The starting design is a helical minibinder of 66 residues, set against a LysR family transcriptional regulator from Pseudomonas. Its first helix lies across a mostly helical patch of the target, supported by its third and fourth helices and the loop between them.

Starting design: SAKEEAADLAAYQFISMILNGASQAEKVKFVGEFMEEKNLTKEQVLEFLEPDDQKIFLDAYNDYKQ

Target: MDRFQEMQVFVTVVEAGGFSVAAHRLNISPASATRAVAALEKRIGVPLLLRNTRSMCLSEVGEYFLSDCRHILERLKEADEGAMSVGLCAPP

On the binder's first helix, Y12 nestles among target F19, T34, V37, A38, E41 and L49, while I15 and L19 cover a stretch from target T34 to K42. Binder F48 rests against target S20, P30 and T34, and binder D53 forms a salt bridge with target R35.

All structures and binding effects described here are computed, and none is measured. Each trial is made from the best design so far, called the reference, and compared with it.

Q: What does L to Y at position 49 of the binder do?

A: Predicted binding is about the same. Either side chain at this loop position only grazes target A31. Elsewhere, binder D8 moves its hydrogen bond from target F19 to S20, and binder F48 loses its contact with S20 and its hydrogen bond to target T34. The starting design remains the reference.

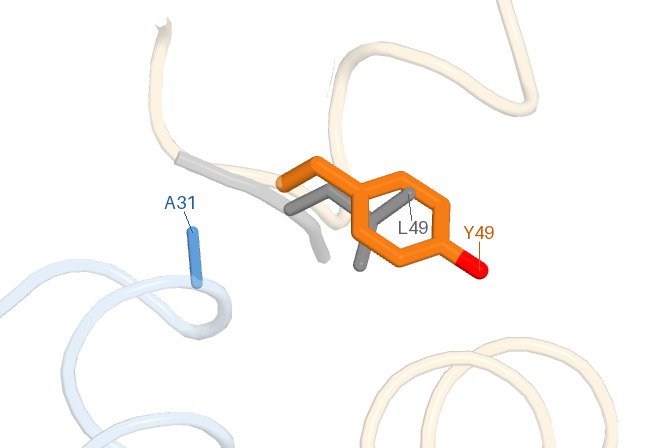
L to Y at position 49 near target A31, with the old side chain gray, the new one orange and the target's residues blue. Dashes in these pictures mark polar contacts in a single prediction; the text goes by what most predictions agree on, which may be fewer bonds.

Q: What comes of pairing K to N at position 38 with E to D at position 47?

A: The pair brings a predicted gain and is carried forward. On the second helix, N38 brushes target R54, where K38 has no lasting contact. On the third, D47 stays at the fringe of target P30 and A31, like E47. These faint contacts do not explain the gain, and neither mutation can be credited alone.

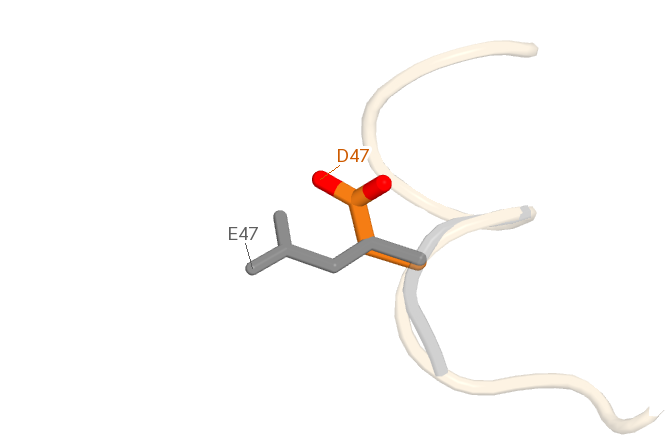
E to D at position 47, with no target residue close enough to be drawn.

Q: How does I to L at position 15 fare?

A: Predicted affinity is lower, so I15 stays. Isoleucine lies against target T34, R35 and A38, whereas leucine misses A38. Binder F48 and E50 also lose packing against T34 and R35, respectively, although binder S16 gains a hydrogen bond to target R51. Since the two side chains are isomers, the position of the branch probably matters.

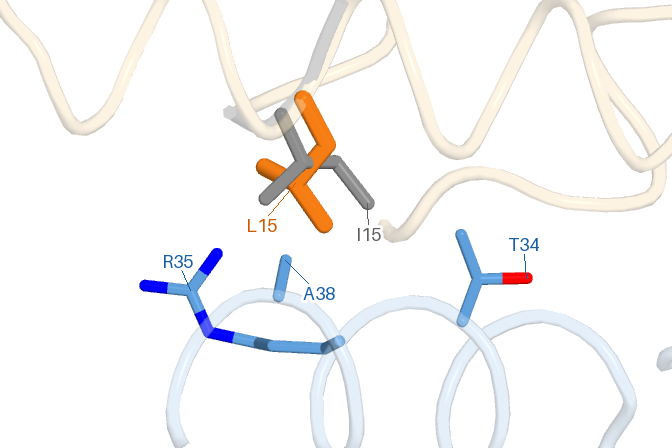
I to L at position 15, with target T34, R35 and A38.

Q: What happens with L to E at position 19?

A: This is a predicted loss, and leucine is kept. Glutamate preserves the packing and backbone hydrogen bond with target K42 and adds a salt bridge to target R35, but gives up target A38. The charge pair apparently cannot make up for that nonpolar contact.

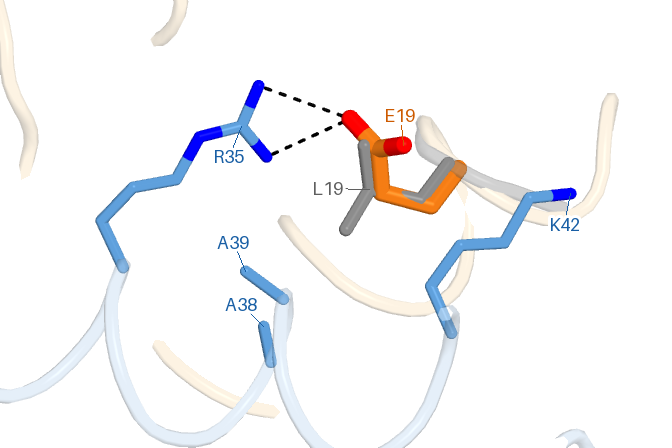
L to E at position 19, with target R35, A38, A39 and K42.

Q: What is the effect of Y to W at position 12?

A: Predicted binding is reduced, so tyrosine stays. Tryptophan touches the same target residues and also forms a hydrogen bond to target E41, while binder F34 gains contact with target R51. The contacts leave the loss unexplained, though the larger ring may fit less comfortably.

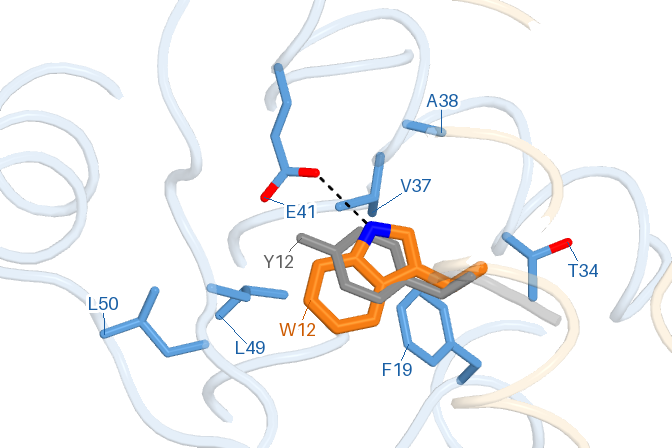
Y to W at position 12, among target F19, T34, V37, A38, E41, L49 and L50.

Q: What about E to Q at position 37 together with L to I at position 49?

A: Predicted affinity is lower, and neither mutation is kept. Position 37, on the second helix, has no stable target contact before or after, and position 49 still only skims target A31. Binder L9, Q13 and S16 gain contacts with target M56, N52 and R51, respectively, so the interface offers no clear cause.

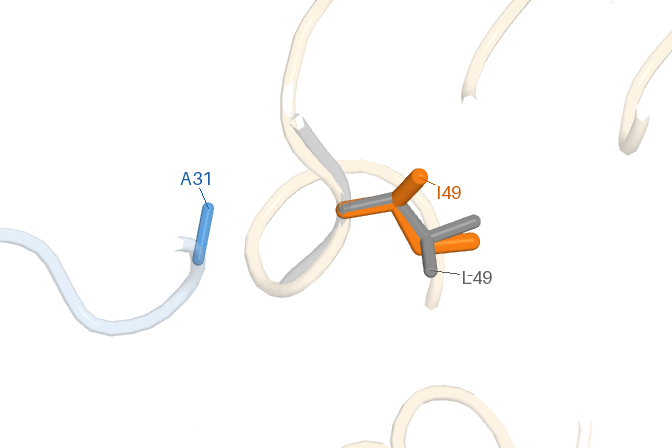
L to I at position 49, beside target A31.

Q: What follows from L to A at position 19?

A: The predicted loss is large, and the reference stands. Leucine reaches target A38 and K42, but with alanine the binder can no longer be placed reliably on the target. This suggests that a lone methyl group is too small to anchor this end of the first helix.

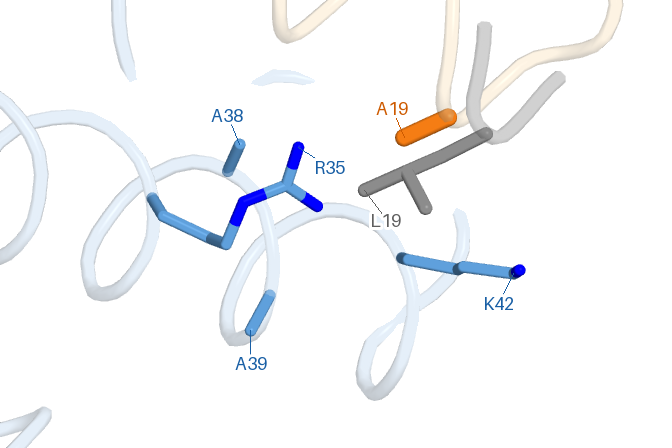
L to A at position 19, with target R35, A38, A39 and K42.

Q: How does the design respond to E to N at position 4?

A: Predicted binding is improved, and N4 joins the reference. Near the start of the first helix, glutamate touches target S20 and forms a hydrogen bond with it, while the shorter, neutral asparagine makes no persistent contact. Binder Q13 gains a hydrogen bond to the backbone of target N52, so the benefit may come from the helix settling differently.

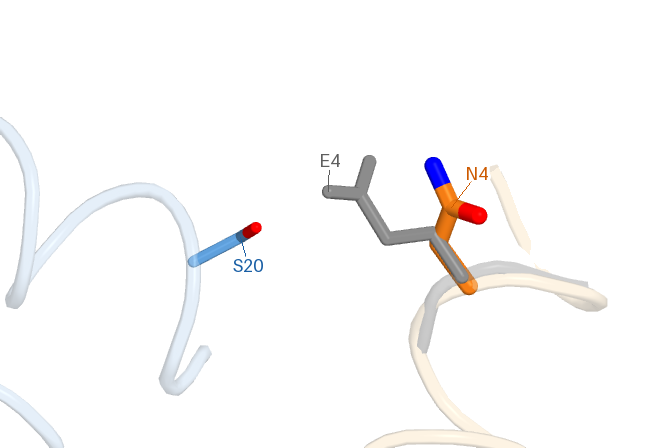
E to N at position 4, near target S20.

Q: What does F to Y at position 48 do?

A: Predicted binding is essentially unchanged, and F48 stays. Both rings reach from the third helix to target S20, P30 and T34, and the backbone hydrogen bond to T34 persists. The added hydroxyl seems to be tolerated without contributing.

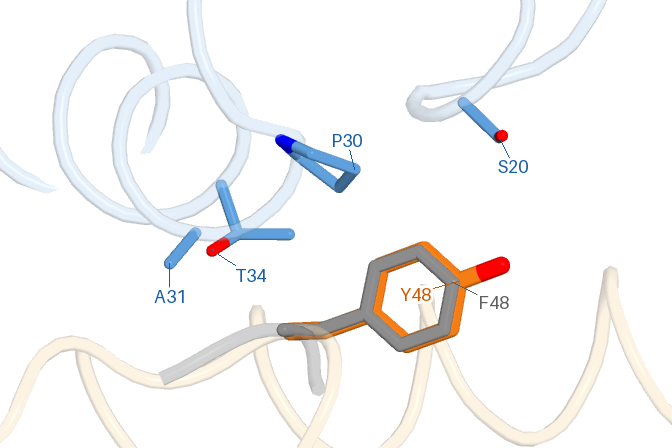
F to Y at position 48, with target S20, P30, A31 and T34.

Q: What is the result of N to D at position 38?

A: The result is a predicted loss, so N38 remains. Asparagine only brushes target R54, whereas aspartate forms salt bridges with target R51 and R54. Binder L9 also gains contact with R51, but binder Q13 loses its hydrogen bond to target N52. That loss, or the cost of stripping water from the charges, may outweigh the new pairs.

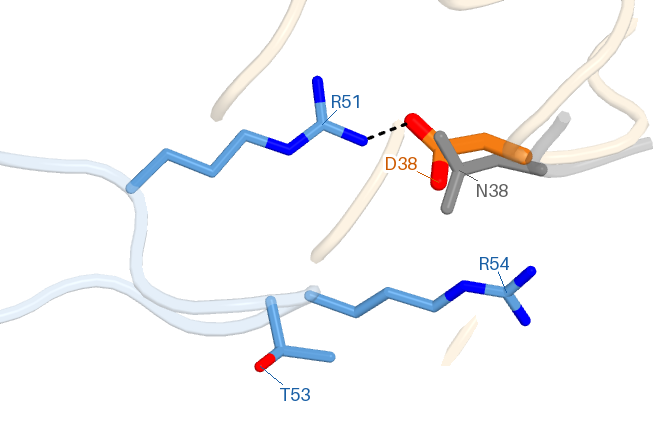
N to D at position 38, with target R51, T53 and R54.

Q: How does D to G at position 8 turn out?

A: Predicted affinity is higher, and G8 is carried forward. Aspartate on the first helix lies against target F19 and forms a hydrogen bond to its backbone, while glycine scarcely reaches target F19 and T34. Binder F48 now meets F19, so removing the side chain may let these aromatic residues come together.

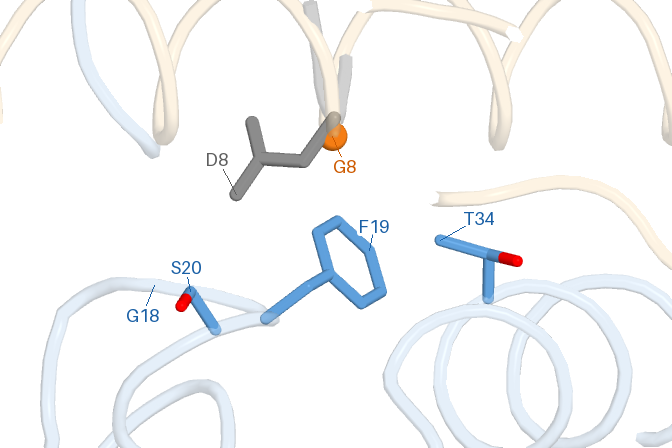
D to G at position 8, with target G18, F19, S20 and T34.

Q: What happens with L to V at position 19?

A: Predicted binding is reduced, and the reference keeps leucine. Valine still touches target K42 but loses both the backbone hydrogen bond to it and the contact with target A38. Although nonpolar, it is probably too short for this site.

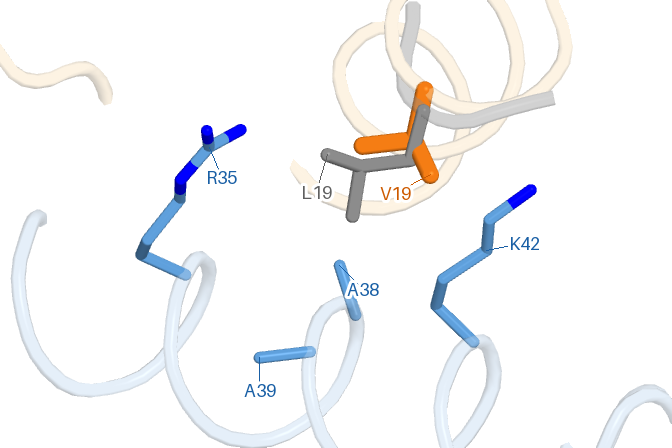
L to V at position 19, with target R35, A38, A39 and K42.

Q: What comes of E to K at position 5?

A: Predicted affinity holds about level, and the mutation is not kept. Either residue, early in the first helix, makes only glancing contact with target G17, which may be why reversing the charge matters so little.

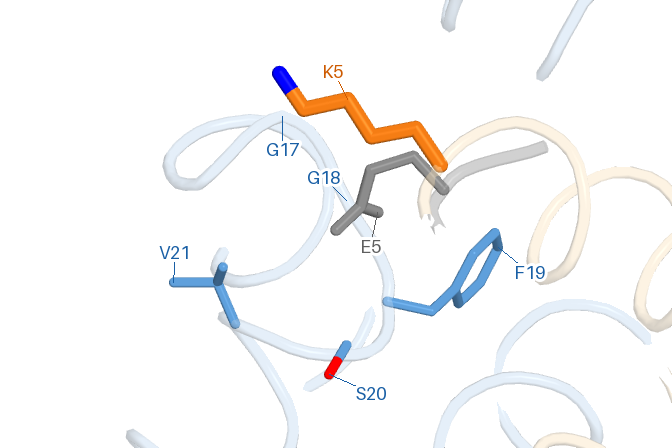
E to K at position 5, near target G17, G18, F19, S20 and V21.

Q: What is the effect of E to L at position 50?

A: There is no clear predicted gain or loss, so E50 stays. Both residues reach from the binder's loop to target A31 and R35. The contact seems to rely on the side chain's carbon atoms more than on its charge.

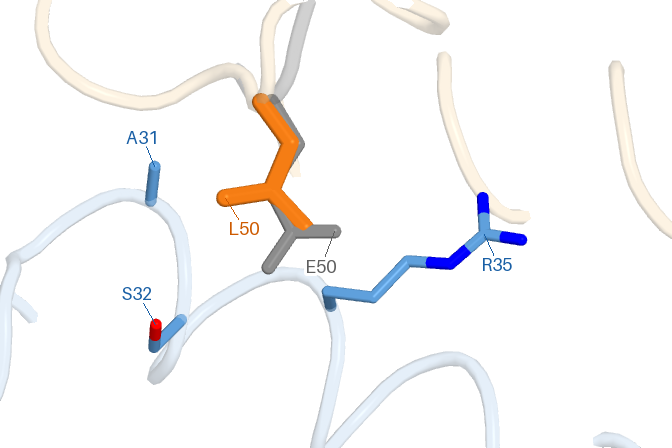
E to L at position 50, with target A31, S32 and R35.

Q: How does F to Q at position 48 fare?

A: Predicted affinity is lower, and phenylalanine is retained. Glutamine keeps the contact with target P30 and the backbone hydrogen bond to target T34, but loses the packing against target F19, S20 and T34. Binder A11 picks up contact with T34, yet a flexible polar chain appears to be a poor substitute for a broad ring.

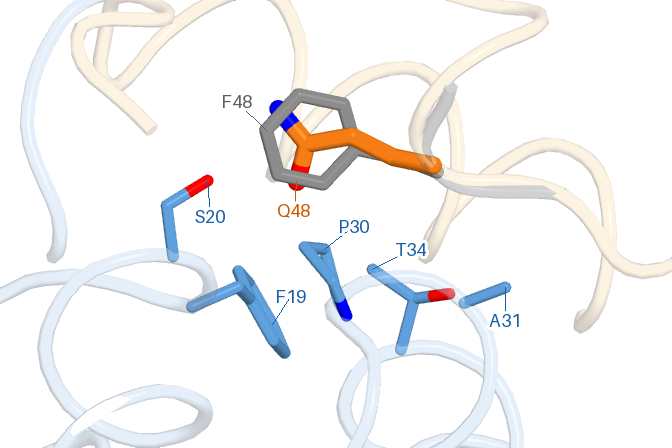
F to Q at position 48, with target F19, S20, P30, A31 and T34.

Q: What does I to Y at position 15 do?

A: Predicted binding is greatly reduced, and I15 stays. Tyrosine touches target T34, R35 and A38 just as isoleucine does, so the contacts alone do not explain the drop. Taken with the leucine trial, it suggests a site with strict demands on size and shape.

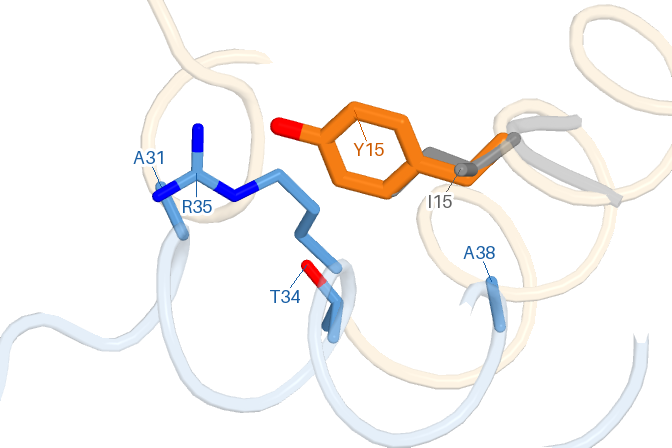
I to Y at position 15, with target A31, T34, R35 and A38.

Q: What about L to F at position 19 combined with E to T at position 37?

A: Predicted binding is about unchanged, and neither mutation is adopted. Phenylalanine keeps leucine's contacts with target A38 and K42, including the backbone hydrogen bond, and adds target R35 and A39. Binder position 37 grazes target R54 either way. A larger nonpolar residue seems acceptable at position 19, though the two mutations could offset each other.

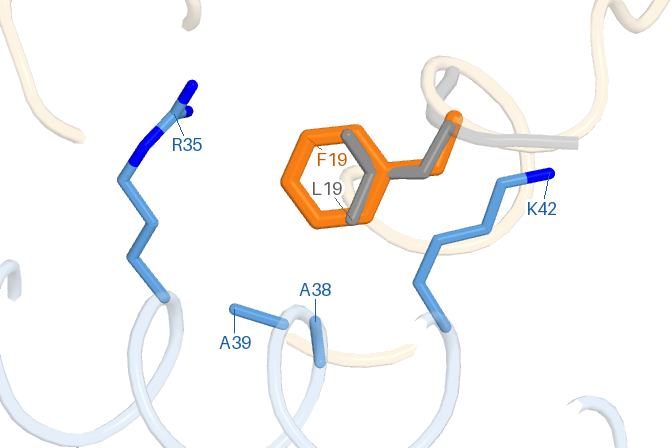
L to F at position 19, with target R35, A38, A39 and K42.

The best design overall is: SAKNEAAGLAAYQFISMILNGASQAEKVKFVGEFMEENNLTKEQVLDFLEPDDQKIFLDAYNDYKQ

It carries E to N at position 4, D to G at position 8, K to N at position 38 and E to D at position 47. Its predicted affinity is far higher than that of the starting design, and its interface is modelled with confidence.

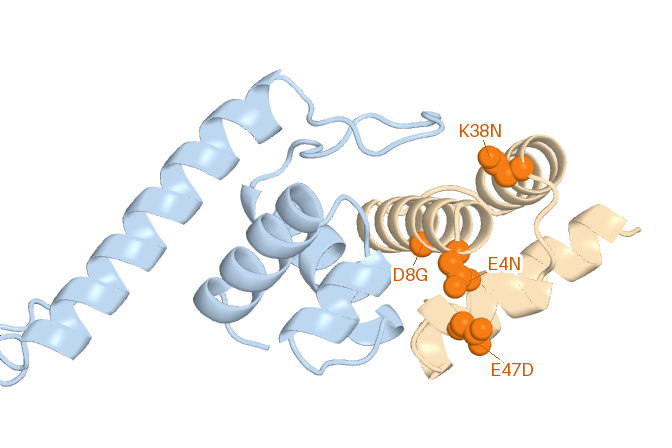
The final complex, with the target pale blue, the binder pale orange and the side chains that differ from the start as orange spheres.

For this target, the predictions favor an interface carried by binder positions 12, 15, 19 and 48. Position 12 prefers tyrosine to tryptophan, packing its ring and bonding to target E41. Position 15 prefers isoleucine to either leucine or tyrosine. Position 19 calls for a nonpolar side chain long enough to reach target A38, such as leucine or perhaps phenylalanine, and position 48 for an aromatic ring.

Around this core, the predictions favor asparagine at position 4 and glycine at position 8 over the original acidic residues. In the best model, binder L9, Q13 and S16 engage the target loop from R51 to M56, and binder D53 pairs with target R35. The substitutions to avoid are short or acidic residues at position 19, glutamine at position 48 and aspartate at position 38. New salt bridges at positions 19 and 38 both accompany predicted losses, so an added charge pair is not enough reason to keep a mutation.